Client: The target is 4-oxalocrotonate tautomerase: MPIIRLEMLTGRTHEQKSELAEVLTRETARIAKCALSDVQLVITEVDRSMWSVGGTLAEPNPIRSTAR

My starting minibinder is: SVLSLRLIALEVVEDGDDIIARAEFIDLDDGDPIILEITLPKKDRGDVAALYYALLAAIDSDQEVTVSAERDGDTIYLDFTASPKKD

Folding the sequences together gives this model.
């Protein structure tokens, strides 16, 4: 039984997460040749203050303007 | 498409009768990391490359991605090379 784990920072809407879960589940079931109900998907959201890269916690880029 | 992602790293390991594929992406819209880990039975090991390729296409990657696969007996090794499209 395929198990999909997604780890991401908080901030995405429920609708965005639902679409991602639906797409990933559908494609995984198609490729693994199993029923949709056989695929499990778990989303773990992490607050930005709890995410580290190279020992430094992630933070907004105050110089980079928000684009796109 | 759901997200615009850049693949940074991909690791595929065998764990007993399972294949564990773990990919690290950067969301191109906000620069935030996204980790995708898929565990699937080893009996489908020939499908791992197809699985990741299909998931990348479904997620909508704004990268030029080259995937090569080498077979060694019952094991398929994947090598992903991703580069940003640049004009």
């Amino acid at each position: 039984m395929p198990i999909i784990r997604l780890e991401m920072l908080t901030g995405r809407t429920h609708e965005q997460k639902s679409e991602l879960a639906e797409v990933l589940t559908r494609e995984t079931a198609r490729i693994a040749k199993c029923a949709l109900s056989d695929v499990q998907l778990v989303i773990t959201e992490v607050d930005r203050s709890m995410w580290s890269v190279g020992g430094t916690l992630a933070e907004p880029n105050p110089i980079r303007s928000t684009a796109r | 498409s759901v997200l615009s992602l850049r693949l940074i790293a991909l690791e595929v390991v065998e764990d007993g009768d399972d294949i564990i594929a773990r990919a690290e992406f950067i969301d191109l819209d906000d620069g935030d990391p996204i980790i995708l880990e898929i565990t699937l039975p080893k009996k489908d090991r020939g499908d791992v490359a197809a699985l990741y390729y299909a998931l990348l296409a479904a997620i909508d990657s704004d990268q030029e991605v080259t995937v090569s696969a080498e077979r060694d007996g019952d094991t398929i090794y994947l090598d992903f090379t991703a580069s940003p499209k640049k004009d």

Consultant: Nothing here is measured; every structure and every effect on binding is a model's prediction.

Client: Good or bad for binding: D30N, D32S, I35V and I59V together?

Consultant: Bad, as predicted. Neutralizing binder positions 30 and 32 removes their salt bridges to target R12 and R48, a likely cost. On the binder strand that pairs with the target, V35 keeps its backbone hydrogen bond to target E7 but loses target W51.

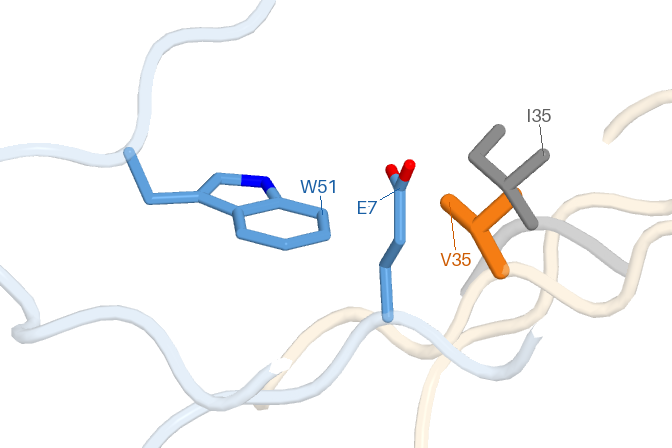
I35V beside target E7 and W51, with the old side chain gray, the new one orange and target residues blue. Throughout, dashed lines are the polar contacts of just the one model drawn; the text follows the consensus of the predictions, so the two can differ.

Client: Is the variant with I35R, T39Y, L55I and A58V a gain or a loss?

Consultant: Seemingly a loss, by prediction. Binder R35 adds a salt bridge to target E7, Y39 reaches target R5, and V58 meets target V23 and E27. In the binder's helix, however, position 55 trades target L24 for I31. That may outweigh the additions, though no mutation is isolated.

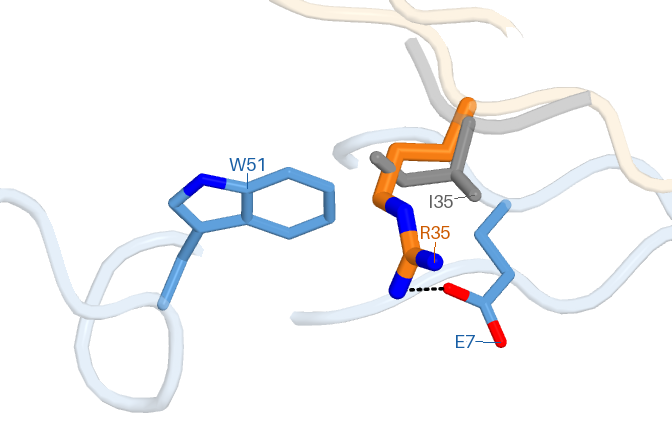
I35R with target E7 and W51.

Client: True or false: compared with the working design, G31D, I34N and P41I change binding very little.

Consultant: False; predicted binding deteriorates sharply, with no reliable placement on the target. Binder I34 rests against target R12, and a small polar asparagine may cover it poorly. Positions 31 and 41 hardly engage the target, but replacing glycine and proline could disturb the strand's shape.

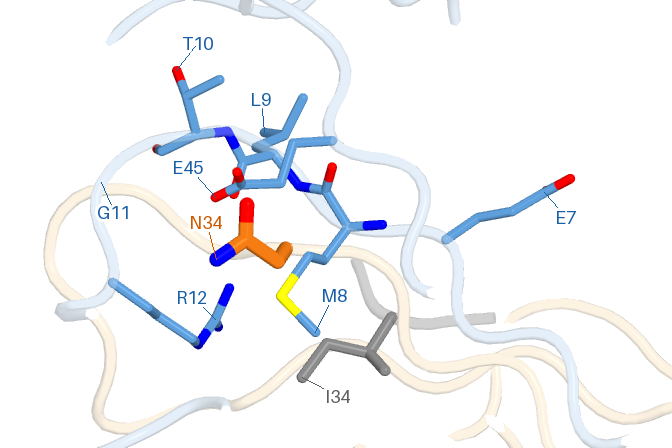
I34N laid onto the earlier design's pose, near target E7, M8, L9 and R12.

Client: With G31K, I35E, P41A and D44G, does the binder become less sticky?

Consultant: Yes, far less in the model, which settles on no convincing complex. Binder I35 lies against target W51 and pairs with target E7, so a glutamate there could bring like charges together. The same glycine and proline are also replaced, leaving the cause uncertain.

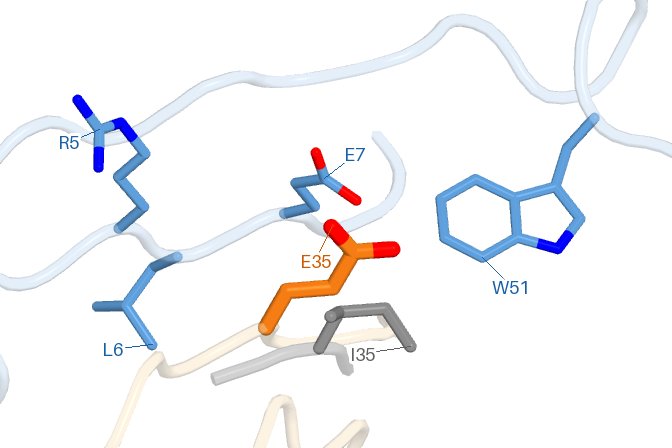
I35E laid onto the earlier design's pose, near target R5, E7 and W51.

Client: Would I regret ordering L3M, I35V, E37G and L51K, binding-wise?

Consultant: Probably; predicted binding gets worse. Binder G37 retains the backbone hydrogen bond to target R5, but without a side chain the salt bridge goes. In the helix, K51 loses target T28 and A54 loses target I31. V35 keeps target W51 this time, so valine need not break that contact.

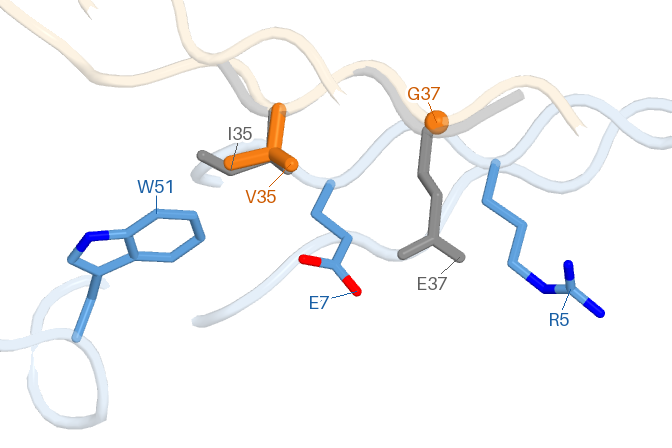
I35V and E37G with target R5, E7 and W51.

Client: Good or bad for binding: L3V, E37K, A50M and L55M?

Consultant: Very bad, in the prediction, and no dependable pose emerges. E37K puts a positive charge where the binder had a salt bridge to target R5. Repulsion is plausible, although the binder residues touching target L20 and L24 change too.

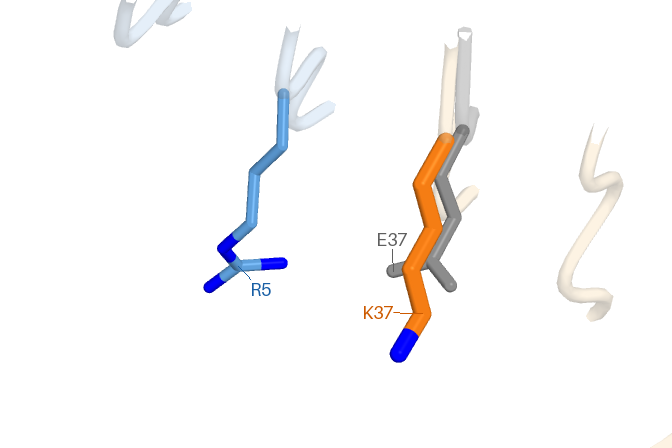
E37K with target R5.

Client: Do V2I, I34Y and D47K add up to a gain or a loss?

Consultant: A predicted gain, and this becomes the working design. Binder I34 simply leaned on target R12; tyrosine hydrogen-bonds to it and also lies against target L6 and M8, which suits a ring with a polar tip. K47 now contacts target I31, which aspartate only grazed, while I2 keeps valine's partners, target E19, L20 and V23. The three share the credit.

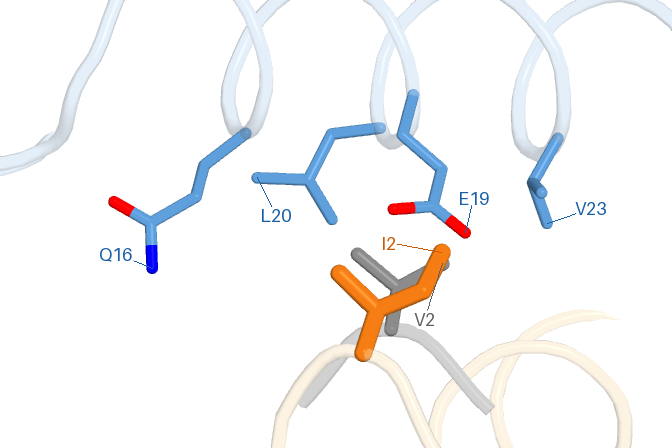
V2I among target Q16, E19, L20 and V23.

Client: True or false: I2M, P33F, Y34K and L40K leave binding much as it is.

Consultant: False; modelled binding falls steeply, and the docking becomes uncertain. Binder K34 would replace a hydrogen bond to target R12 with a like charge. F33 may crowd target L9 and W51, where proline fits, and K40 replaces a nonpolar contact with target P2.

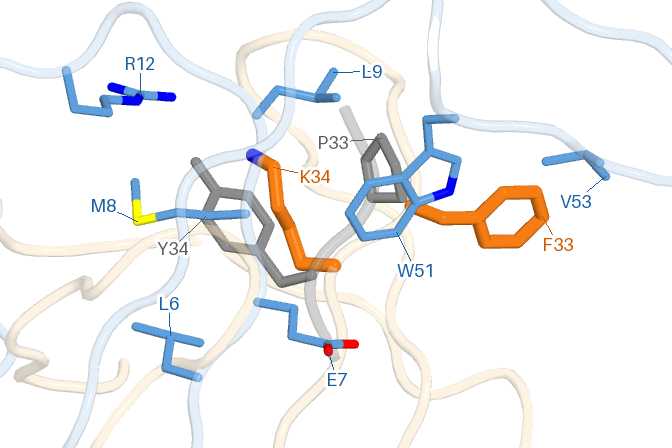
P33F and Y34K laid onto the earlier design's pose, near target M8, L9, R12 and W51.

Client: Do L51V, Y52M, L55N and A82Q make the binder less sticky?

Consultant: No, it is predicted to be stickier, and all four carry forward into the working design. Binder L55 touched target L24 and E27; asparagine keeps L24 and hydrogen-bonds to target T28, suggesting that a small polar group suits this spot. V51 retains target T28 and I31, and K47 gains a hydrogen bond to the backbone of target A32. M52 and Q82 make no lasting target contact, so their role is unclear.

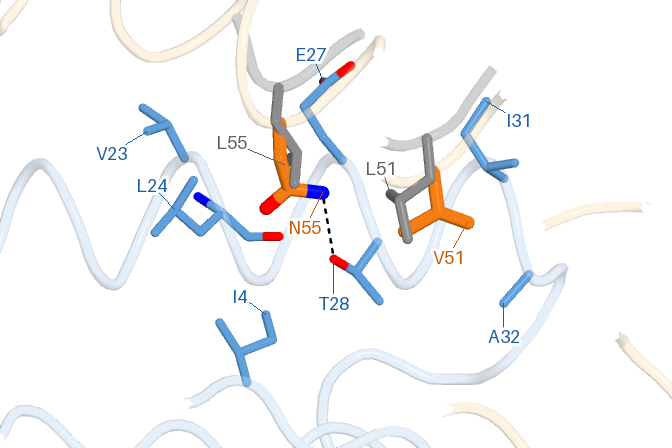
L55N and L51V with target L24, E27, T28 and I31.

Client: Is the variant with Y34L, I35T and L40Y an order I'd regret?

Consultant: Probably, since computed binding worsens. Binder L34 still touches target M8 but has no hydroxyl to bond with target R12, and D30 loses its salt bridge to that arginine. T35 gives up target W51, and Y40 gives up target P2.

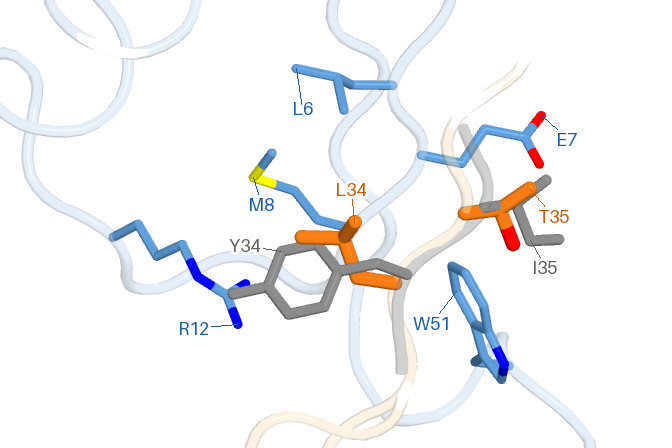
Y34L and I35T with target E7, M8, R12 and W51.

Client: Y34H, L36K and N55V: good or bad for binding?

Consultant: Very bad, according to the model, which cannot place the binder with confidence. K36 would push a charge against nonpolar target L6. Valine cannot make binder N55's hydrogen bond to target T28, and H34 may be too short to reach target R12.

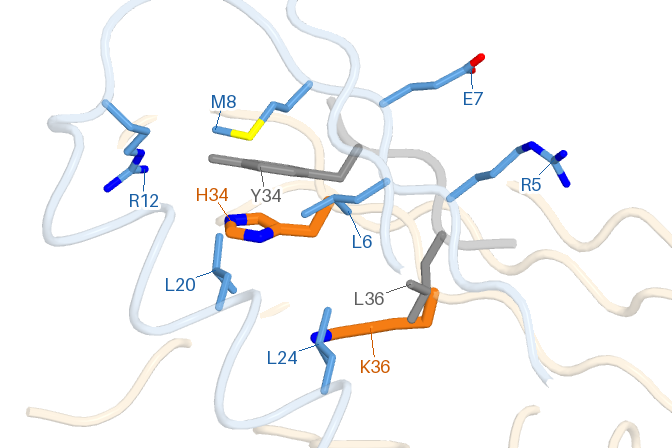
Y34H and L36K laid onto the earlier design's pose, near target L6, M8, R12 and L24.

Client: In your view, do Y34I, N55L, E70T and F80Y bring a gain or a loss?

Consultant: Seemingly a large loss, with no trustworthy predicted complex. Restoring the binder's original residues at 34 and 55 removes the groups that hydrogen-bond to target R12 and T28. Yet the starting design docks with both, and positions 70 and 80 have no steady target contact, so contacts alone don't explain the severity.

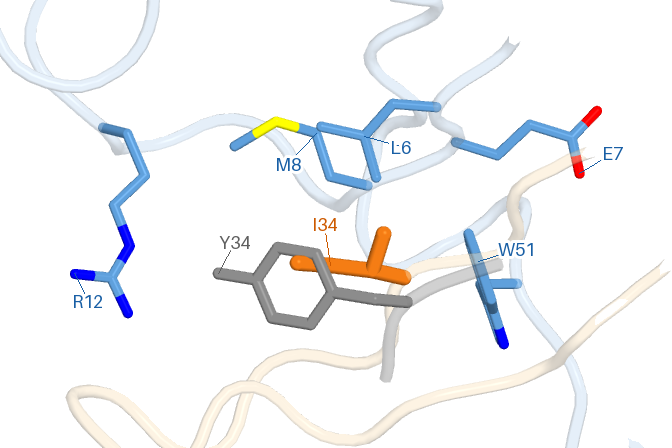
Y34I laid onto the earlier design's pose, near target L6, M8 and R12.

Client: True or false: D27W, Y34N, N55W and I59Y make little difference to binding.

Consultant: False; predicted binding deteriorates greatly. Binder W27 spreads over target R12, Q16 and L20 but forfeits the salt bridge to R12, while N34 only brushes the target strand. W55 and K47 lack the hydrogen bonds to target T28 and A32, and Y59 shifts from target L24 to L20. Bulk apparently cannot replace those polar links.

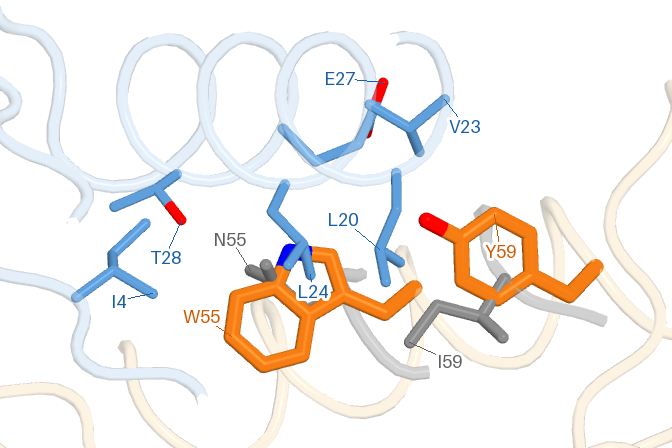
N55W and I59Y with target L20, L24, E27 and T28.

Client: With P33A, A58I and I59L, does stickiness drop?

Consultant: Yes, heavily in the prediction. Binder A33 keeps target W51 but loses target L9. I58 adds target L24 and E27 to its contact with V23, and L59 stays on L24. Elsewhere, binder D30 loses its salt bridge to target R12, and K47 slips off target I31. Perhaps the larger residue at 58 nudges the binder out of position.

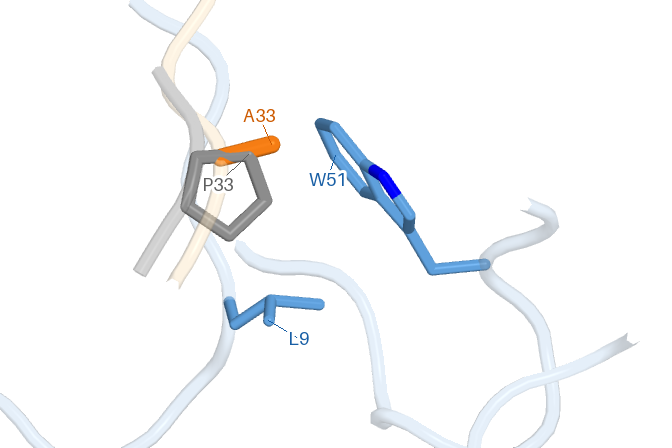
P33A with target L9 and W51.

Client: Binding-wise, would I regret L36P, T39S and N55Q?

Consultant: Probably; modelled binding is far worse, without a credible pose. Binder L36 rests on target L6 in the middle of the paired strand, and proline, lacking a backbone NH, tends to distort strands. That makes it the main suspect, though the longer Q55 might also miss target T28.

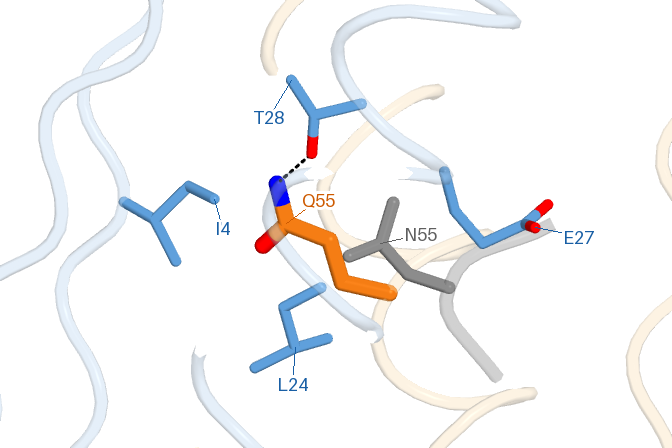
N55Q with target I4, L24, E27 and T28.

Client: Good or bad for binding: Y34I, K47V and N55L?

Consultant: Bad, as computed. Binder I34 and L55 still touch target R12 and L24, and V47 skims target I31 and A32, but each loses its hydrogen bond. This variant does dock, so Y34I and N55L do not always undo the pose.

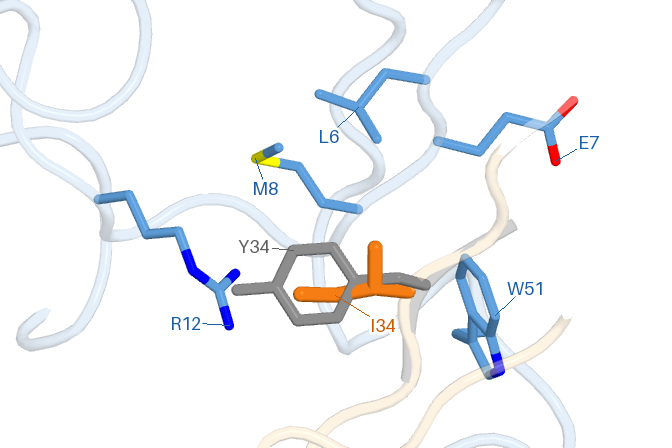
Y34I with target L6, M8 and R12.

Client: Which design is best overall?

Consultant: The working design, carrying V2I, I34Y, D47K, L51V, Y52M, L55N and A82Q. It is predicted to bind far better than the start, with a confidently modelled interface.

Its sequence is: SILSLRLIALEVVEDGDDIIARAEFIDLDDGDPYILEITLPKKDRGKVAAVMYANLAAIDSDQEVTVSAERDGDTIYLDFTQSPKKD

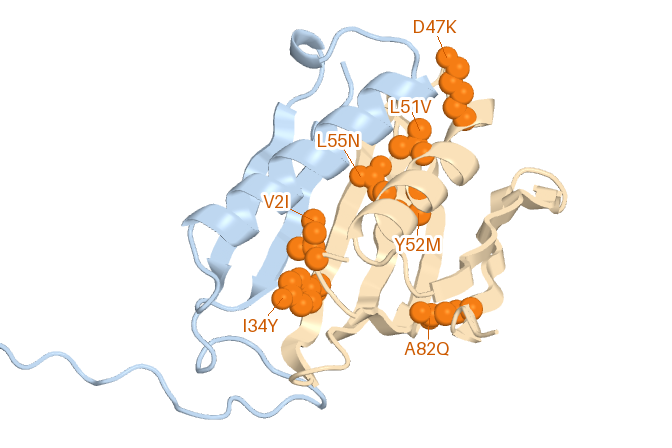
The final complex, with the target pale blue, the binder pale orange and side chains that differ from the start as orange spheres.

Client: What does this target want from a binder?

Consultant: The predictions favor an intact strand, with binder I35, E37 and T39 pairing with the backbone of target E7, R5 and I3. They favor acids at binder 27 and 30 for target R12, at 32 for R48 and at 37 for R5. Nonpolar binder P33, I35, L36 and L40 cover target L9, W51, L6 and P2, while tyrosine at 34 combines contact with target M8 and a hydrogen bond to R12.

Against the target's helix, they favor modest nonpolar side chains at binder 2, 51, 54, 58 and 59, with N55 and K47 hydrogen-bonding to target T28 and A32. Every variant mixes several mutations, so individual preferences remain inferences. The predictions argue against removing or reversing the acids, putting proline or lysine at 36, giving up Y34, and adding bulk at 55, 58 or 59.